The starting design was a 92-residue helical minibinder with no confidently predicted position on its target, a helix-turn-helix transcriptional regulator from Thioalkalivibrio. All structures and binding changes here were computed, not observed in an experiment.

Target: MPDNVQDPVYLSERDIARRYGVHPKTPWYWLKSSDFPEPVRLGPRCTRWRLEDLQAWEARRAGGTE

Starting binder: SPSPESIEIAKKIAEKLREIIEMIEAGKSVEEYEDLMDELYDIVYKLEDPPEFDEYFDYLEDLGYLLPKGAPPEELKEVLKEYLEEVEEDLQ

In silico complex, binder last:
């Protein structure tokens, strides 16, 4: 695995907004309208996206349209 | 300590939370309060992003997970009431 501690395994919506250059609302829209990965509820007030799932989704989208 | 601007935003968050809780208690459907959830979201994102408001964003993420999954109204209400308690404590 990379030694970059700035790539969390679990991303908040603010982390996703920074990753893709989009509004923080956008991941919730993508959940409704595409195959964007569902987040995991790790506990109360801790709902996050797995980095591995985001990377798989990015790979599926490479070279295509959303 | 929050700025006067952040206090004003927190008051609006509390008002919106109460409004959504009341609609759920009245038996309104998700379609009837979904716009209020979007408004809540927009209000919270007017806060600057200092550590003292991190929990406000965590609550939004919880609601964003639960709402599309069709969580029972009682579960949504529980999260909203905990959120409201947090905000009201900050306003004291």

Each trial was compared with the reference, meaning the best design up to that point. Swaps always refer to binder residues.

## Trial 1: D42Y, D62Q

D42Y with D62Q was worth a look, because it impaired predicted binding. The swaps removed acids from helices 2 and 3, but neither design docked reliably, so contacts could not explain the drop. Both swaps were discarded.

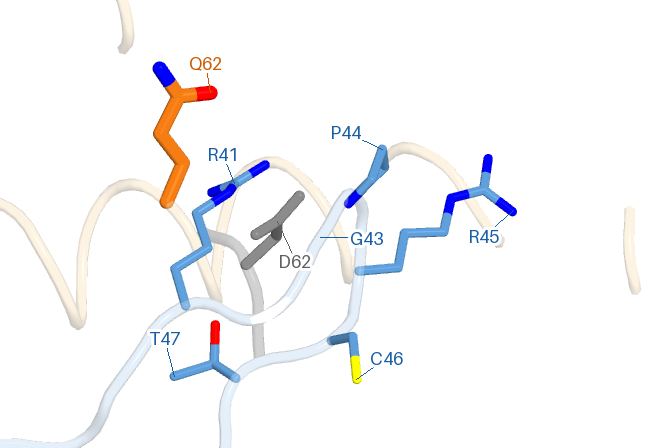
D62Q near target R41 and G43 through T47, with the old side chain gray, the new one orange and target residues blue. Dashes in these pictures mark polar contacts in a single prediction; a bond that most other predictions lack is treated as absent in the text.

## Trial 2: F57Y, E75Q

F57Y with E75Q was neutral for predicted binding. Adding a hydroxyl on helix 3 and removing a charge from helix 4 left the placement uncertain, and the starting design remained the reference.

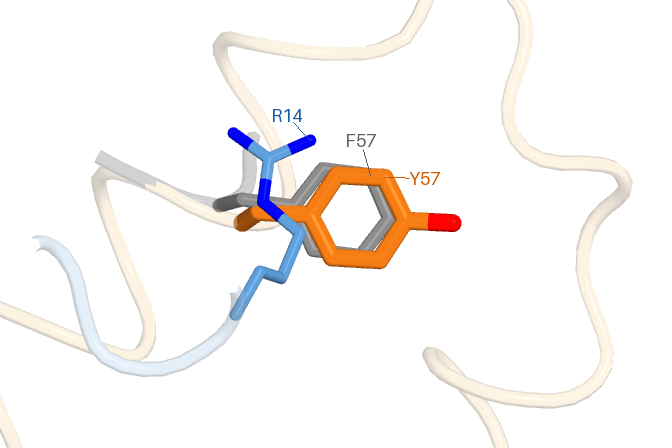
F57Y beside target R14.

## Trial 3: F57D, E61Q, D62W, Y65Q

Quick pass on F57D, E61Q, D62W and Y65Q: they seemed to hurt modelled binding. All four lay on helix 3, but there was still no dependable interface to interpret. None was kept.

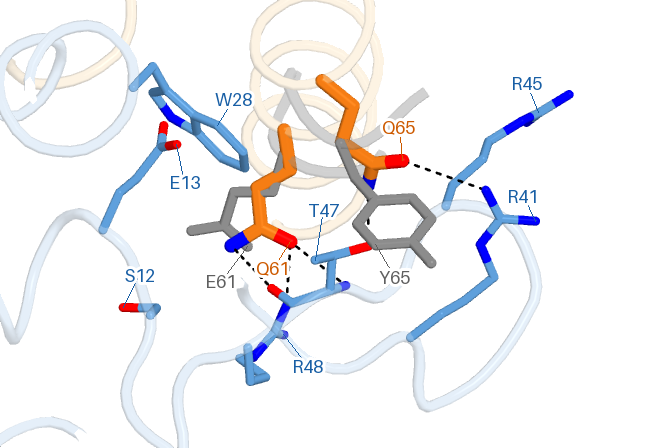
E61Q and Y65Q near target E13, W28, R41 and R48.

## Trial 4: Y41H, G64A

Computed against the reference, Y41H with G64A came out strongly positive for binding. The binder now settled into a well-defined position. On helix 2, H41 hydrogen-bonded to target E13 and rested against target K25, while A64 on helix 3 met target W28.

Alanine suits a helix better than glycine and offers a methyl group to an aromatic ring, and histidine is a compact partner for a carboxylate. Either swap could have driven the gain. The pair became the reference.

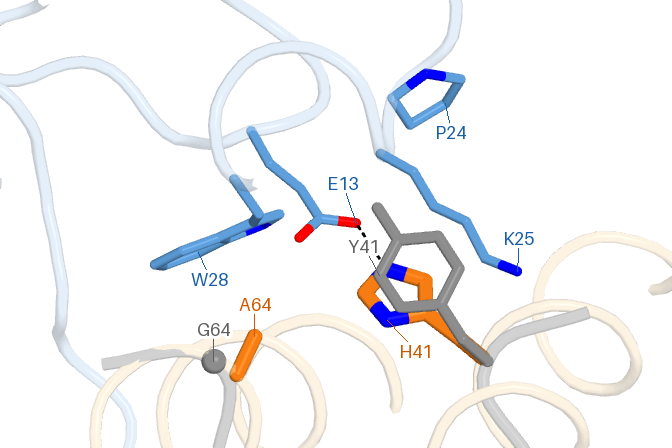
Y41H and G64A with target E13, P24, K25 and W28.

## Trial 5: E55Y, E75Y

E55Y with E75Y merited a look, as it weakened predicted binding. E55 on helix 3 and E75 on helix 4 had formed salt bridges with target R45 and R41, respectively. Y55 found no lasting partner, while Y75 still touched and hydrogen-bonded to R41. Losing the charge pairing probably cost more than the rings returned, and the reference stood.

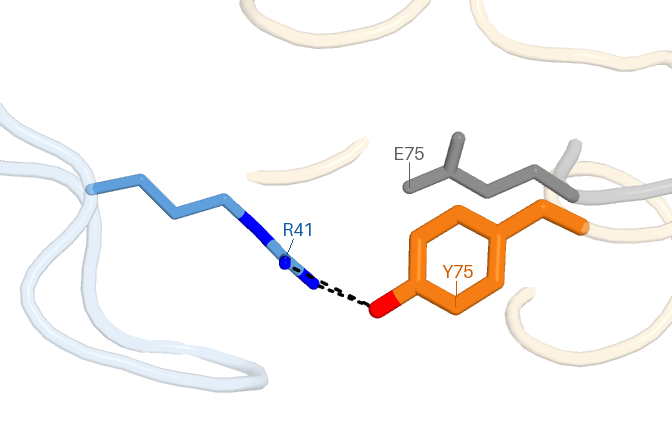
E75Y beside target R41.

## Trial 6: E61S, D62S, P68V

E61S, D62S and P68V, all on helix 3, were together favorable for predicted binding. E61 had paired with target R48 but also sat close to the like-charged target E13. S61 hydrogen-bonded to E13 and stayed against target W28. S62 traded the aspartate's contacts with target R41, R45 and T47 for a hydrogen bond to the backbone of target P44.

Where P68 had only grazed target K32, V68 nestled against W28, L31 and K32. Elsewhere, binder Y65 gained target L31 and E38, and binder D38 leaned on target K25, although binder D58 and L66 lost packing against arginines. Less repulsion and better nonpolar coverage plausibly outweighed the losses. All three swaps were carried forward.

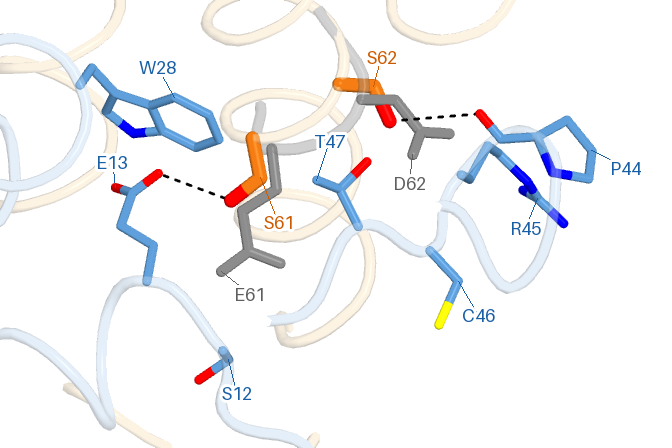
E61S and D62S with target E13, W28, P44, R45 and T47.

## Trial 7: D38S, P73N

Quick pass on D38S and P73N: they seemed binding-neutral in the model. On helix 2, S38 replaced a salt bridge to target K25 with a hydrogen bond, apparently an adequate substitute. Position 73 on helix 4 stayed out of the interface. The reference was unchanged.

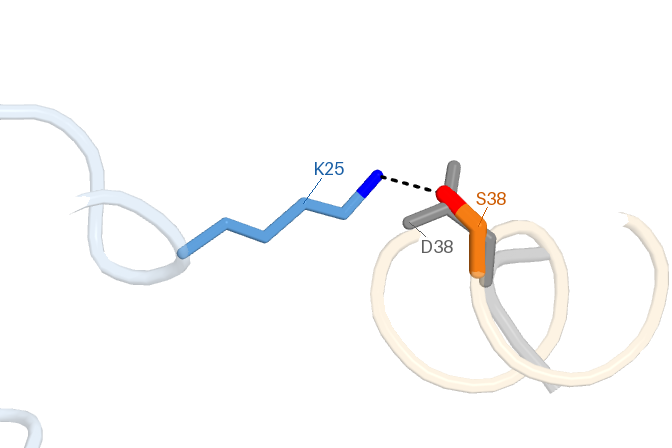
D38S beside target K25.

## Trial 8: D38S, E52V, K81E

Computed against the reference, D38S, E52V and K81E were flat for binding. S38 again hydrogen-bonded to target K25, and positions 52 and 81 had no regular target partners. A salt bridge from binder D49 to target R14 disappeared without evident net cost. Nothing was adopted.

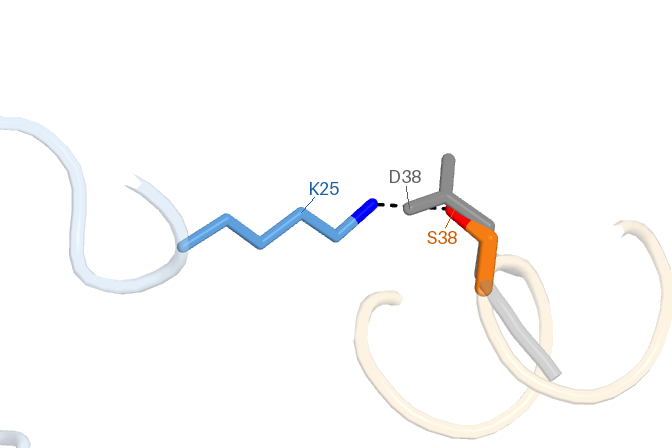
D38S with target K25.

## Trial 9: D38T, V68P, E82K

D38T, V68P and E82K were worth examining, because they severely impaired predicted binding. The binder no longer docked convincingly. D38 had held target K25, and E82 had only skimmed target R45. Restoring proline was a reasonable suspect, since it can distort a helix and V68 had covered target W28, L31 and K32, but that swap was not isolated. The set was dropped.

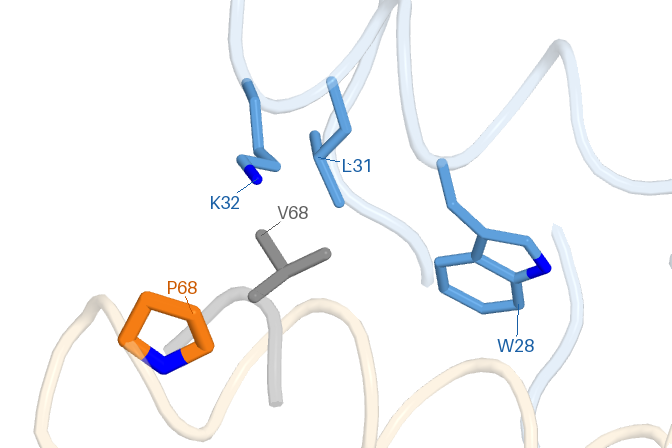
V68P overlaid on the reference pose, with target W28, L31 and K32.

## Trial 10: A10M, L17I, F57M, P73N

A10M, L17I, F57M and P73N were favorable for modelled binding. F57 had lain against target R14 alone, whereas flexible M57 stretched along S12, E13 and R14. Binder D58 regained its packing with target R45, while binder D38 loosened from target K25 and binder D49 lost its bridge to R14.

The methionine's broader fit may have helped. Positions 10 and 17 on helix 1, and 73 on helix 4, made no sustained target contact but could have acted through the fold. All four swaps entered the reference.

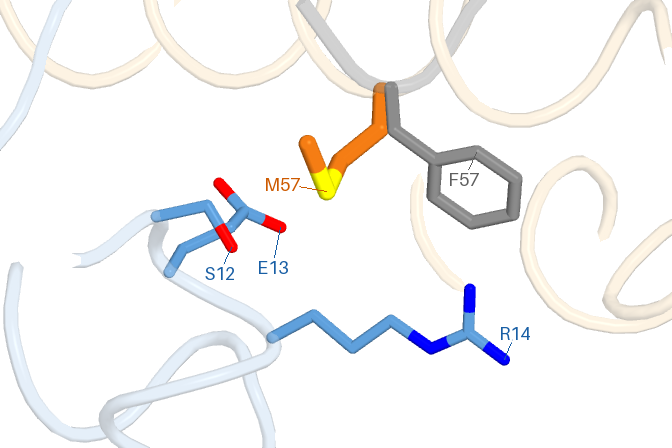
F57M with target S12, E13 and R14.

## Trial 11: Y45W, Y59I, S61R, E82D

Quick pass on Y45W, Y59I, S61R and E82D: they seemed to hurt predicted binding badly. No reliable placement survived. Y45 on helix 2 and S61 had both hydrogen-bonded to target E13, and Y59 on helix 3 to target R45, while E82 was peripheral. Isoleucine could not replace Y59's hydroxyl, and the larger residues may have crowded E13. The reference stood.

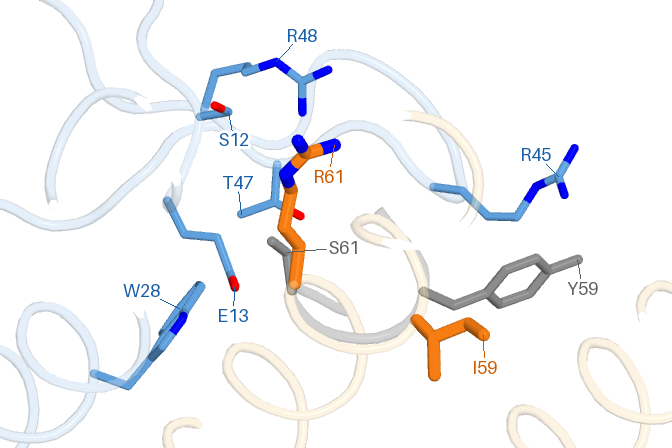
S61R and Y59I overlaid on the reference pose, near target E13, W28, R45 and R48.

## Trial 12: Y45M, E48N, E82Y

Computed against the reference, Y45M, E48N and E82Y were strongly negative for binding. Y45 had spanned target E13, R14 and P24, but M45 reached only P24 and lost the hydrogen bond to E13. Binder M57 also slipped off target S12, and new contacts with target K25 and T47 did not compensate. Loop residue E48 and helix residue E82 had made only glancing contacts, so losing Y45 was the likeliest cause. None was kept.

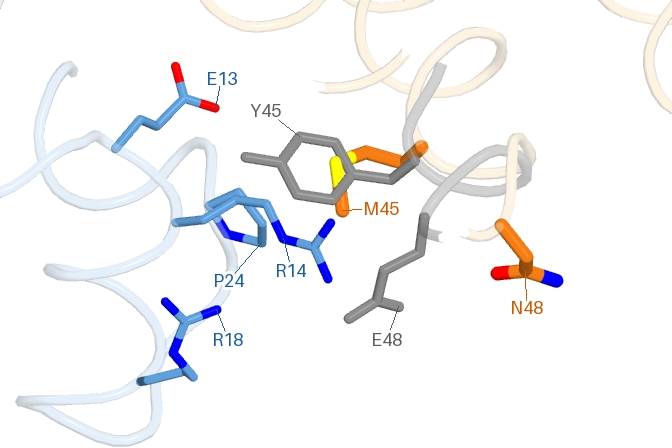
Y45M and E48N with target E13, R14, R18 and P24.

## Trial 13: D58Q, L60E, S61G, A64P

D58Q, L60E, S61G and A64P deserved a look, as they sharply reduced predicted binding. The docking became uncertain, leaving several possible causes. D58Q removed the charge that had paired with target R48, and L60E put an acid near target E13. Glycine and proline may also have destabilized helix 3 where it faced target W28. All were discarded.

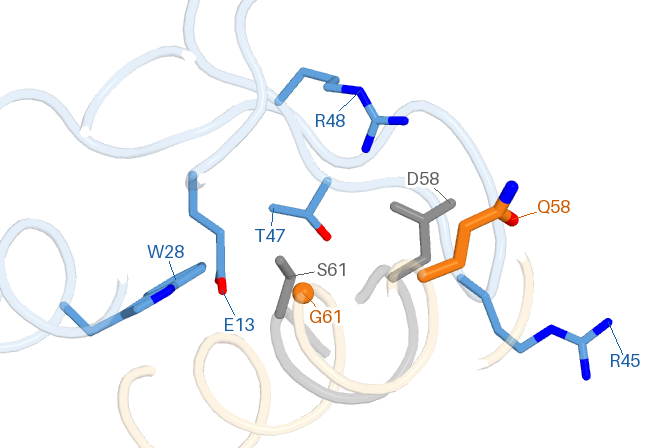
S61G and D58Q near target E13, W28, R45, T47 and R48.

## Trial 14: E22K, D38S

E22K with D38S was neutral for predicted binding. Position 22 on helix 1 did not engage the target. S38 turned a faint contact with target K25 into a hydrogen bond, again suggesting that serine and aspartate served about equally there. The reference was retained.

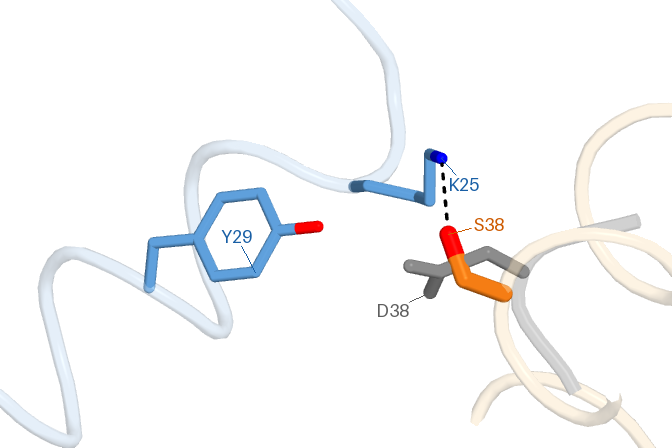
D38S with target K25 and Y29.

## Trial 15: D38I, Y45V, D58Q, Y59W

Quick pass on D38I, Y45V, D58Q and Y59W: they seemed to hurt modelled binding greatly. The binder lost its defined position. D38 had been marginal, but the other swaps replaced polar partners of target E13, R48 and R45, and valine was probably too short to cover Y45's patch. None was carried forward.

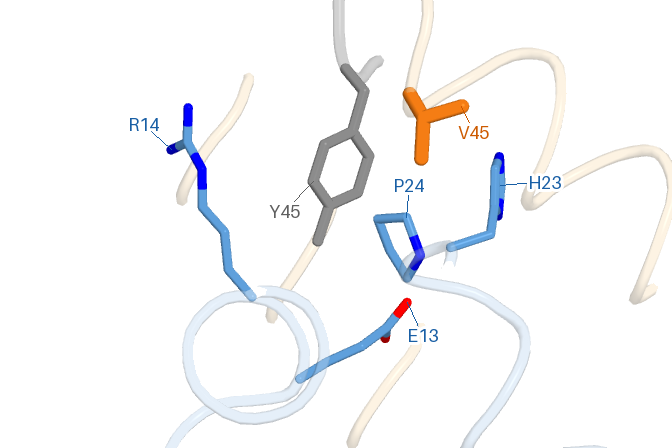
Y45V near target E13, R14, H23 and P24.

## Trial 16: E48W, S61I, K69R

Computed against the reference, E48W, S61I and K69R were heavily negative for binding, and no trustworthy pose remained. E48 had only brushed target R14, and K69R preserved the charge that paired with target E38. That cast suspicion on S61I, which put a branched nonpolar group where a hydroxyl had served target E13, though it was not tested alone. The reference stood.

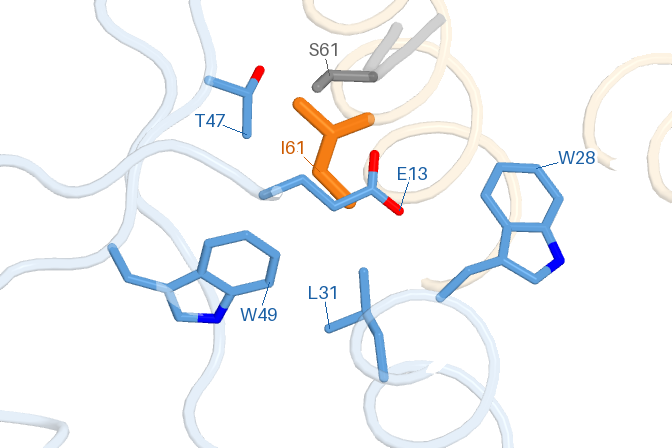
S61I near target E13, W28, L31, T47 and W49.

## What the predictions favored

The best design came from trial 10 and carried A10M, L17I, Y41H, F57M, E61S, D62S, G64A, P68V and P73N. It had a confidently modelled interface and far better predicted binding than the start.

Final binder: SPSPESIEIMKKIAEKIREIIEMIEAGKSVEEYEDLMDELHDIVYKLEDPPEFDEYMDYLSSLAYLLVKGAPNEELKEVLKEYLEEVEEDLQ

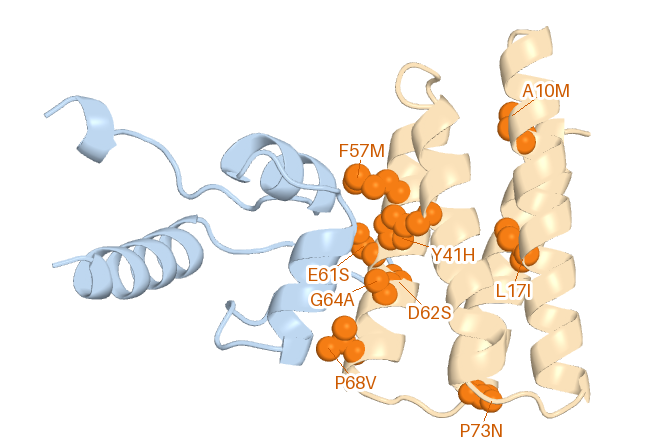
The final complex, with the target pale blue, the binder pale orange and side chains that differ from the start as orange spheres.

The predictions favored an interface built on binder helices 2 and 3. Target E13 was best served by hydrogen-bond donors: histidine at binder position 41, tyrosine at 45 and a small serine at 61. Binder Y45, F53 and M57 supplied aromatic or flexible nonpolar surface against target R14. The patch of target W28, L31 and K32 suited compact nonpolar residues at 64 and 68, alongside the ring of binder Y65. Around these, an acid at 58 paired with target R48, a tyrosine at 59 held target R45, and binder Y65 and K69 engaged target E38.

The warnings all came from combined swaps, so they were less certain individually. The predictions argued against replacing Y45, putting an acid, a bulky residue or glycine at 61, placing proline at 64 or 68, and stripping away several partners of the target's arginines without gaining contacts elsewhere.